Fitting a nanobody to a tail assembly chaperone

The surface this nanobody covers is a largely helical patch on a tail assembly chaperone from Microbacteriaceae, where greasy side chains mingle with polar and charged ones. Every structure and outcome here comes from computer prediction, with no binding measured.

Target: MSETPTAVQALQIKAKSRPALVVEYDGTEYTLPGRVPPEIMTIQAQNKKPKNPAKDVQEQWQRDLGVATMDKFLELVVPEDLRAAVDLEDLETVFEHWAEHVGLGESKDSKN

Starting nanobody: QVQLQESGGGLVQPGGSLRLSCAASGTISLSKTVGWYRQAPGKERELVASIIVGIFTIYAESVEGRFTISRDNVKNTLYLQMNSLKPEDTAMYYCRDLSTDSWGQGTQVTVSS

This is the structural model for those sequences.
């Protein structure tokens, strides 16, 4: 049997990417990346749902997950000059539009 | 005060499907953290599914893989698609907005065996 030595081919992975999102805030344009940082994709695993929780524990966990998500969004996605300018009340709106743009939150496995 | 209105409940055979809807009244929008709860007779109200900050979906283990929560931001409507329904899914289903601590009046889902 002859070996057919071929060069090792590089694994070719086409990254899921979208154009950057341009956000106009208070008359200034800012650019947000069109890709989800891995840290945001893993937030649910890092904030696991409590097992059989009392109602108030369950609801506090849901709020804590929201806070953790927004903290990572500010840290990893929001440009420093937008972070300095954005009103915290507007931040969730920016996040929702960015998340829709990058496809974050579309259920693929029906898991937390 | 925010008023939430559920619809889409009914009687269905095991294995069937239903889609629940929840809309906020007036000019008030649903918040980005919302969910579905259910209460069977003699039991406490329990979480079924929720969306956190418009993005993360959370499911009770008993409905995982069968139910799908979603939101249409244009219609300002929260949905619960329920597939492969079982008799133990029989309950009054409630929409909740966690930011305003608001509840709907509920819609009955009955899965006959």
């Amino acid at each position: 049997m002859s070996e057919t030595p071929t060069a090792v081919q590089a694994l070719q992975i086409k990254a899921k990417s979208r154009p950057a999102l341009v956000v106009e805030y208070d008359g200034t344009e800012y650019t947000l990346p069109g890709r989800v940082p891995p840290e945001i994709m893993t937030i649910q695993a890092q904030n696991k749902k409590p097992k059989n929780p009392a109602k108030d524990v369950q609801e506090q966990w849901q709020r804590d997950l929201g806070v953790a998500t927004m903290d990572k969004f500010l840290e990893l996605v929001v440009p420093e000059d937008l972070r300095a300018a954005v009103d915290l009340e507007d931040l969730e709106t920016v996040f929702e539009h960015w998340a829709e743009h990058v496809g974050l939150g579309e259920s693929k496995d029906s898991k937390n | 005060q925010v008023q939430l209105q559920e619809s889409g409940g009914g009687l269905v055979q095991p294995g069937g499907s239903l889609r629940l809807s929840c809309a906020a009244s007036g000019t008030i929008s649903l918040s980005k953290t919302v969910g579905w709860y259910r209460q069977a007779p003699g039991k406490e109200r329990e979480l079924v599914a929720s969306i956190i900050v418009g993005i993360f979906t959370i499911y009770a283990e008993s409905v995982e893989g069968r139910f799908t929560i979603s939101r249409d931001n244009v219609k300002n409507t929260l949905y619960l698609q329920m597939n492969s329904l079982k008799p133990e899914d029989t309950a009054m289903y409630y929409c909740r907005d966690l930011s305003t601590d608001s509840w709907g009046q509920g819609t009955q889902v009955t899965v006959s065996s």

Numbering runs sequentially along each chain, without an antibody scheme. All mutations are in the nanobody, and each candidate is built from and compared with the working design, the best so far.

1. What does V53I do in the CDR2 loop? It makes a poorer predicted binder and is dropped. Val53 rests against the target's Thr69 and Phe95, whereas the isoleucine version has no reliable placement. The contacts do not explain why one added carbon matters.

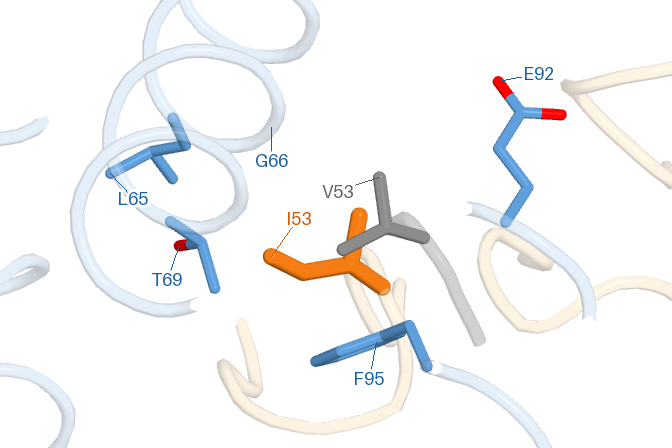
V53I near the target's Thr69 and Phe95, with the old side chain gray, the new one orange and target residues blue. Here and below, any dashes link polar atoms that lie close in one sampled model; the description keeps to bonds found in a majority of the models.

2. How does I58N, also in CDR2, fare? It outperforms in silico and becomes the working design. Ile58 packs against the target's Trp61; Asn58 keeps that contact while touching and hydrogen-bonding to Lys49, which plausibly rewards a polar amide. The nanobody shifts, bringing its Ile52 against Trp61 too.

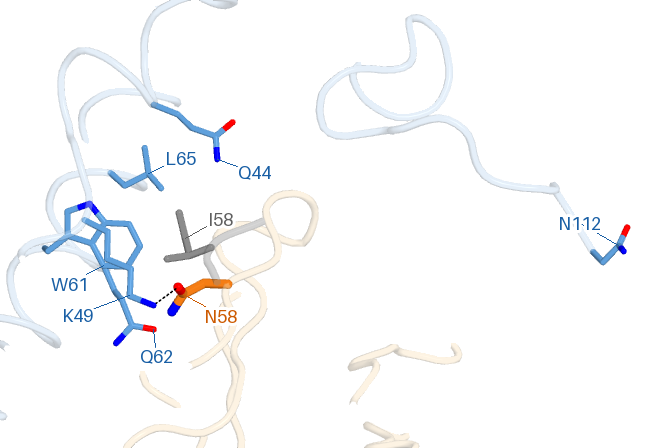
I58N beside the target's Lys49 and Trp61.

3. What comes of V53I/F56Y? The pair gives a better predicted binder and is kept. Tyr56 retains phenylalanine's contacts with the target's Gln44, Leu65 and Thr69, and adds a hydrogen bond to Thr69. Ile53 holds the target's Gly66, Thr69 and Phe95 but loses Met70, while Ile52 leaves Leu65. The new bond may help, though neither mutation is isolated in this background.

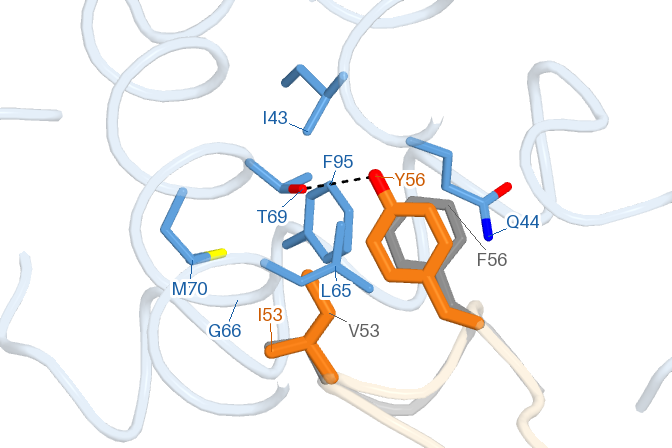
V53I/F56Y among the target's Gln44, Leu65, Thr69 and Phe95.

4. Does S31G in CDR1 matter? Predicted binding is about level, so it is set aside. Neither serine nor glycine steadily touches the target. Elsewhere, a little packing is gained, and the nanobody's Glu44 loses its salt bridge to the target's Lys55.

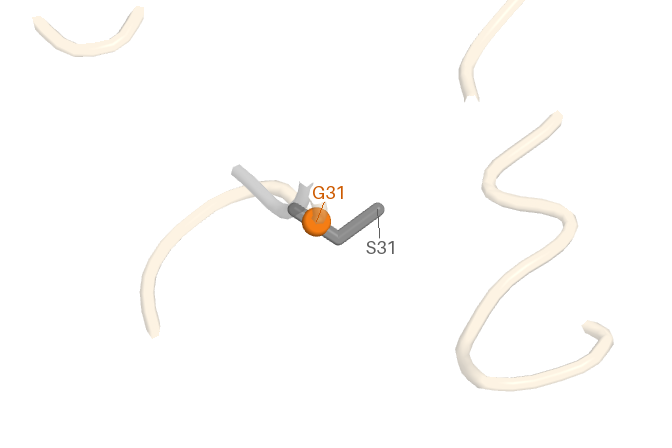
S31G, with no target residue near enough to draw.

5. What about S50R/I53L/Y56N in CDR2? This is a far poorer predicted binder and is discarded. The original residues supply hydrogen bonds to the target's Gln62 and Thr69 and packing on Phe95; the candidate cannot be placed with confidence. Arginine may crowd serine's spot, and asparagine lacks tyrosine's broad ring.

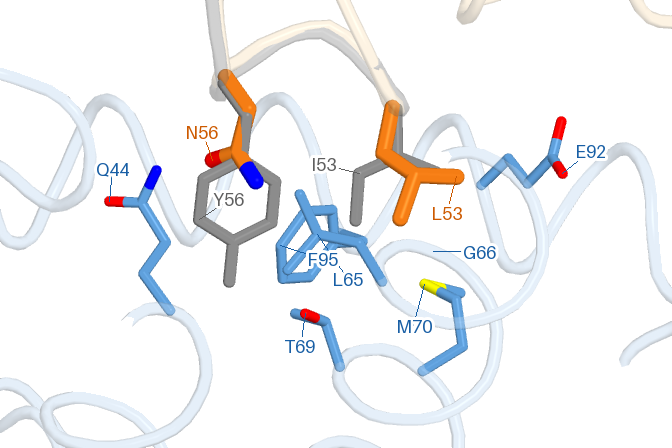
I53L/Y56N laid onto the earlier pose, near the target's Leu65, Thr69 and Phe95.

6. How does I55D/Y56F compare? It underperforms badly in silico and is left behind. Ile55 lies against the target's Phe95 and Leu104, greasy neighbours for a charged aspartate, and phenylalanine cannot make tyrosine's bond to Thr69. Either could contribute, as no dependable complex emerges.

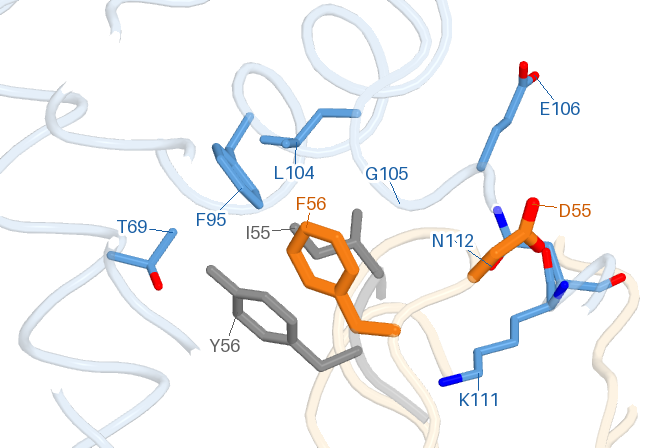
I55D/Y56F overlaid on the earlier pose, by the target's Thr69, Phe95 and Leu104.

7. Where does S31G/I55T/T57I lead? It yields a better predicted binder, and all three mutations carry forward. The smaller Thr55 keeps the target's Phe95 and Leu104 and adds Ala99. Gly31 and Ile57 make no lasting contact, and Thr57 only grazed the target's Lys111. As the nanobody resettles, its Tyr37 meets the target's Lys55 and Glu59, and Ile52 regains Leu65; its Lys32 stops packing on Glu96, and its Glu44 parts from Lys55. The benefit may lie in this reseating, and belongs to the trio jointly.

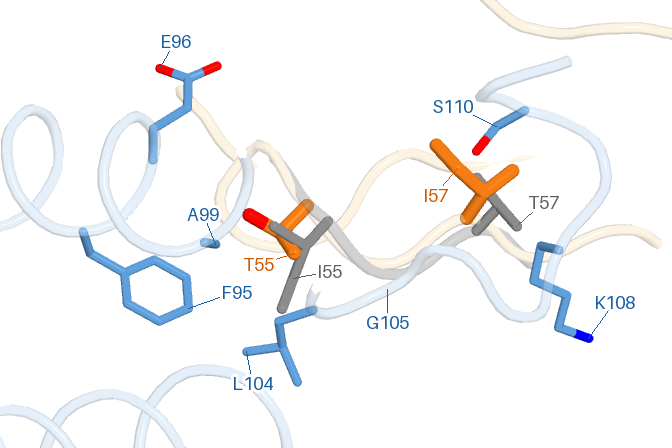
I55T/T57I near the target's Phe95, Ala99 and Leu104.

8. What follows from T55Y/Y56H/L98D, spanning CDR2 and CDR3? A much poorer predicted binder results, and it is not kept. Leu98 lies along the target's Glu59, Gln62 and Arg63, where aspartate might be repelled by the glutamate. Tyrosine may also overfill Thr55's place, but the candidate's position is too uncertain to tell.

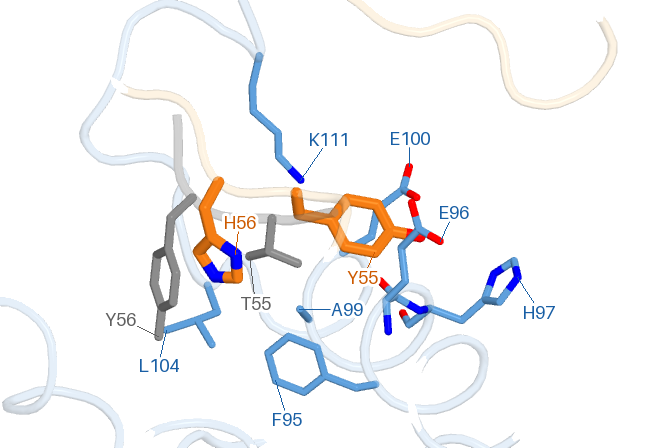
T55Y/Y56H set onto the earlier pose, near the target's Phe95, Ala99 and Leu104.

9. What is the effect of I52M alone? It sharply underperforms in silico, so isoleucine stays. Ile52 nestles against the target's Trp61, Gln62 and Leu65, while methionine gives no trustworthy arrangement. Both are hydrophobic, which suggests that isoleucine's compact, branched shape matters.

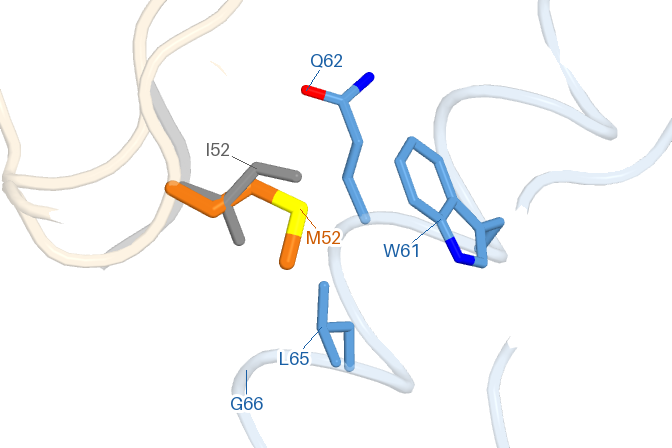
I52M superimposed on the earlier pose, beside the target's Trp61, Gln62 and Leu65.

10. And G54N/Y56N/Y59A, all in CDR2? The candidate is a far poorer predicted binder and is dropped. Gly54 only brushes the target's Glu96, and Tyr59 bonds to Lys49 through its backbone, which alanine could in principle do. Losing Tyr56's ring or glycine's flexibility may explain why no clear binding mode remains.

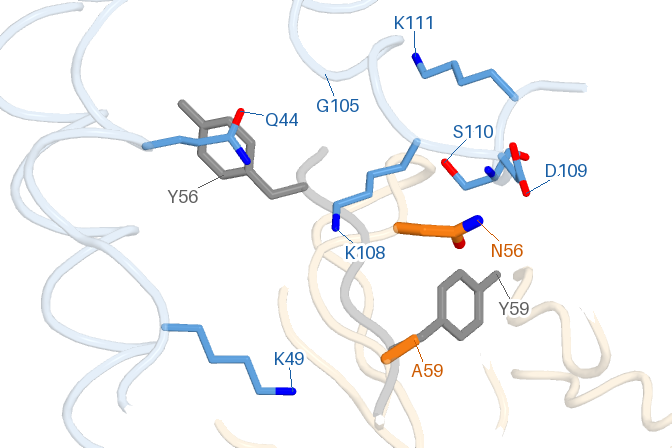
Y56N/Y59A laid onto the earlier pose, near the target's Gln44 and Lys49.

11. How does T55L/L98H turn out? In silico it underperforms by a wide margin and is discarded. Thr55 touches the target's Phe95, Ala99 and Leu104, and Leu98 covers Glu59, Gln62 and Arg63. Both replacements change shape and polarity, and the unreliable model cannot separate their effects.

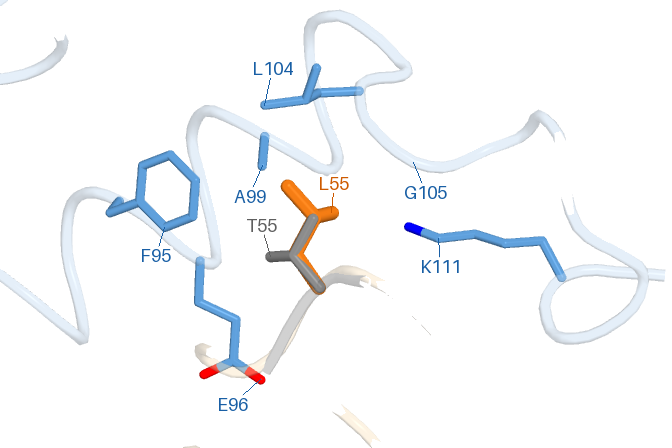
T55L overlaid on the earlier pose, by the target's Phe95, Ala99 and Leu104.

12. What happens with I52V/R96G? It makes a much poorer predicted binder and goes no further. Valine shortens the side chain facing the target's Trp61 and Leu65. Glycine removes CDR3's salt bridge from Arg96 to the target's Glu59, along with a possible repulsion from Arg63. The losses seem to dominate, leaving no convincing complex.

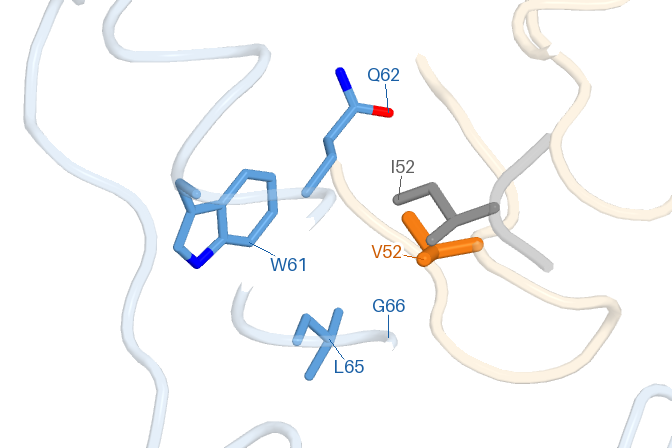
I52V beside the target's Trp61, Gln62 and Leu65.

13. Does T100S in CDR3 make a difference? It performs about the same in silico, and the working design stands. Neither side chain stays in touch with the target, so the missing methyl probably has little to disturb.

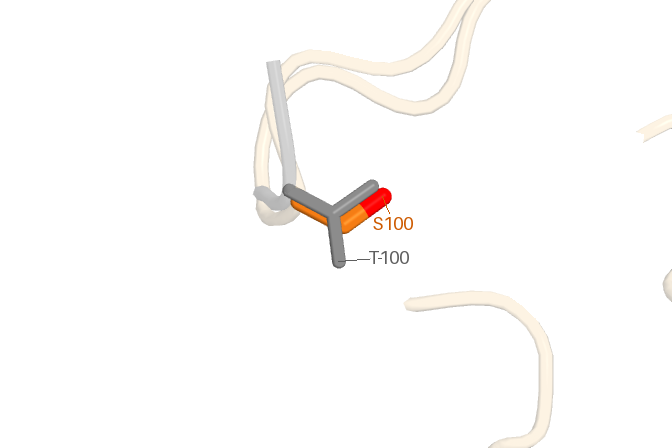
T100S, with no target residue within drawing range.

14. What does T33A/I57V/N58H bring? It is a far poorer predicted binder and is set aside. Thr33 in CDR1 barely reaches the target's Gln62 and Ile57 has no steady partner, but Asn58 engages Lys49 and Trp61. Histidine's bulkier ring is thus a suspect, though the candidate's placement is unresolved.

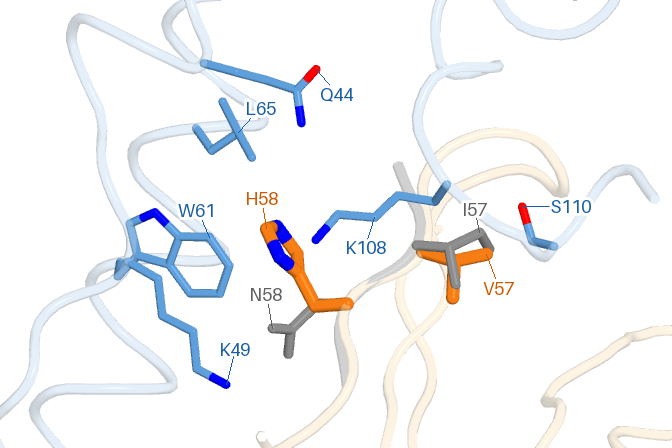
I57V/N58H set onto the earlier pose, near the target's Lys49 and Trp61.

15. How about S50D/Y59H? The pair heavily underperforms in silico and is not adopted. Ser50 hydrogen-bonds to the target's Gln62, and Tyr59's backbone to Lys49; neither bond can be confirmed in the uncertain new model. Burying a charge where a small hydroxyl sat could be costly.

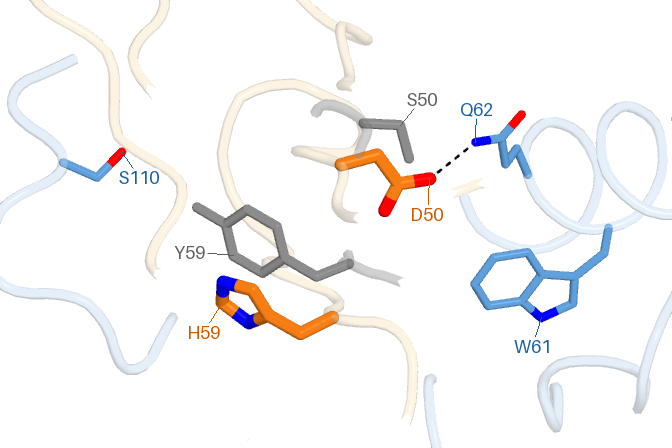
S50D/Y59H near the target's Trp61 and Gln62.

16. What results from I53F/I57M? A much poorer predicted binder emerges and is dropped. Phe53 keeps isoleucine's contacts and adds the target's Met70, while Met57 just reaches Gln44 and Gly105. Yet the nanobody moves, and its Thr55 loses the target's Phe95 and Ala99. Added bulk may displace the loop, so a local gain can cost a neighbour its fit.

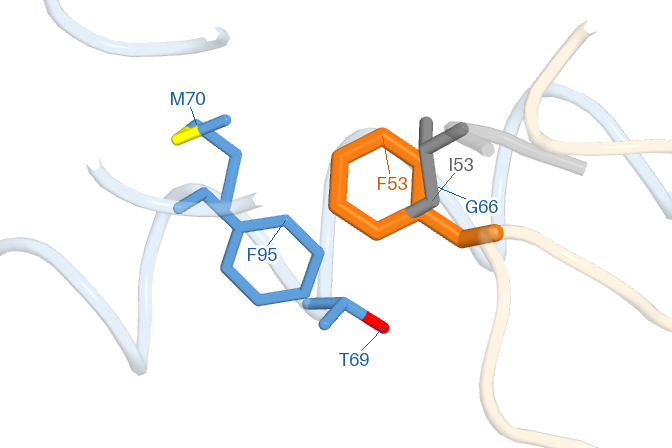
I53F among the target's Gly66, Thr69, Met70 and Phe95.

17. How does S50A/G54L/Y56G perform? It is a far poorer predicted binder, and the working design is unchanged. The mutations remove the groups that bond to the target's Gln62 and Thr69, strip away Tyr56's ring and put bulk at Gly54. Any of these might account for the lack of a credible complex.

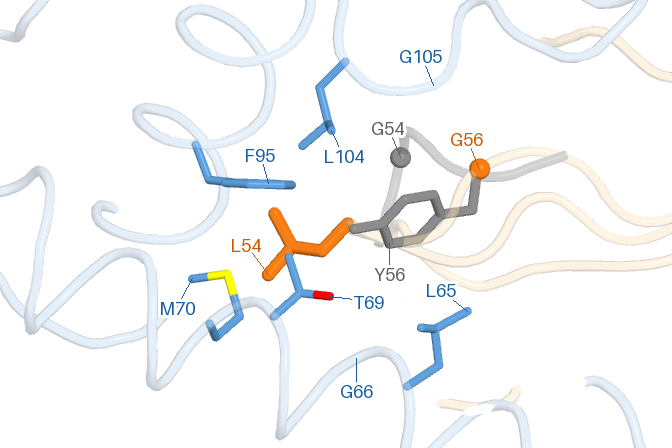
G54L/Y56G laid onto the earlier pose, near the target's Leu65, Thr69 and Phe95.

18. What of I53T/Y56L/N58P? It underperforms severely in silico and is discarded. Threonine offers the target's Phe95 less greasy surface than Ile53 does, and leucine and proline cannot repeat the side-chain bonds to Thr69 and Lys49. With no secure placement, the individual costs are unknown.

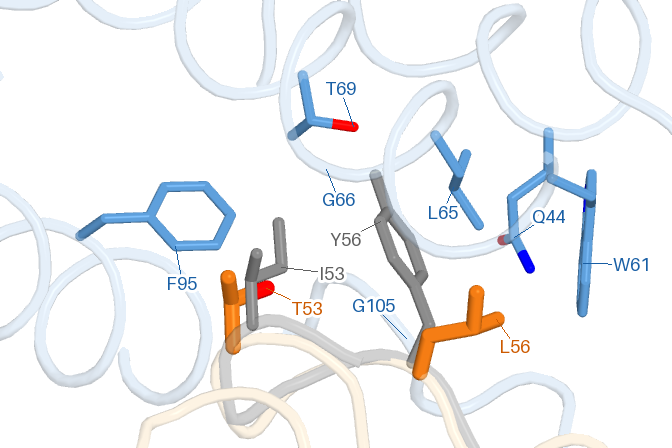
I53T/Y56L overlaid on the earlier pose, by the target's Leu65, Thr69 and Phe95.

19. What does T55I/Y56F do? It gives a poorer predicted binder and is not kept. Ile55 holds the target's Phe95 and Leu104 but trades Ala99 for Gly105. Phe56 adds the target's Ile43 yet loses the hydrogen bond to Thr69, and the nanobody's Lys32 packs on Glu96 again. The extra packing apparently fails to make up for the losses.

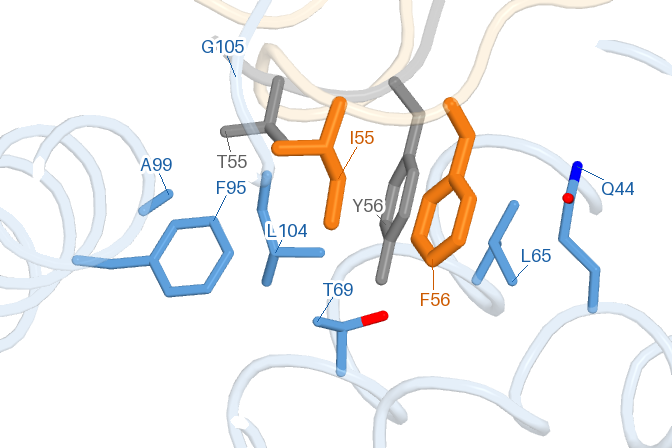
T55I/Y56F among the target's Thr69, Phe95, Ala99 and Leu104.

The best design overall is candidate 7, carrying S31G/V53I/I55T/F56Y/T57I/I58N. It is a far better predicted binder than the start, with a confidently modelled interface.

Final nanobody: QVQLQESGGGLVQPGGSLRLSCAASGTISLGKTVGWYRQAPGKERELVASIIIGTYINYAESVEGRFTISRDNVKNTLYLQMNSLKPEDTAMYYCRDLSTDSWGQGTQVTVSS

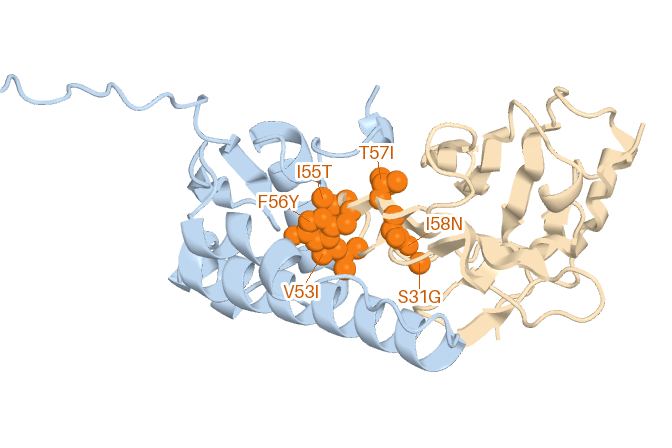
The final complex, with the target pale blue, the nanobody pale orange and side chains that differ from the start as orange spheres.

The predictions favor an interface centred on CDR2. They prefer branched hydrophobic residues at nanobody positions 52 and 53, against the target's Trp61, Leu65 and Phe95, and a compact threonine at 55, against Phe95, Ala99 and Leu104. Hydrogen bonds flank this core: a small Ser50 to the target's Gln62, an aromatic Tyr56 to Thr69, and Asn58's amide and Tyr59's backbone to Lys49.

Around it, the nanobody's Lys32 and Arg96 form modelled salt bridges with the target's Glu96 and Glu59, while Leu98 and the framework's Tyr37, Leu47 and Trp103 cover the helix from the target's Lys55 to Arg63. Positions 31 and 100 tolerate the small changes tried. The predictions disfavor methionine at 52 and, less certainly because those mutations come in groups, charge at 50 or 55, large rings at 53 or 55, and giving up Tyr56, Asn58, Arg96 or Leu98.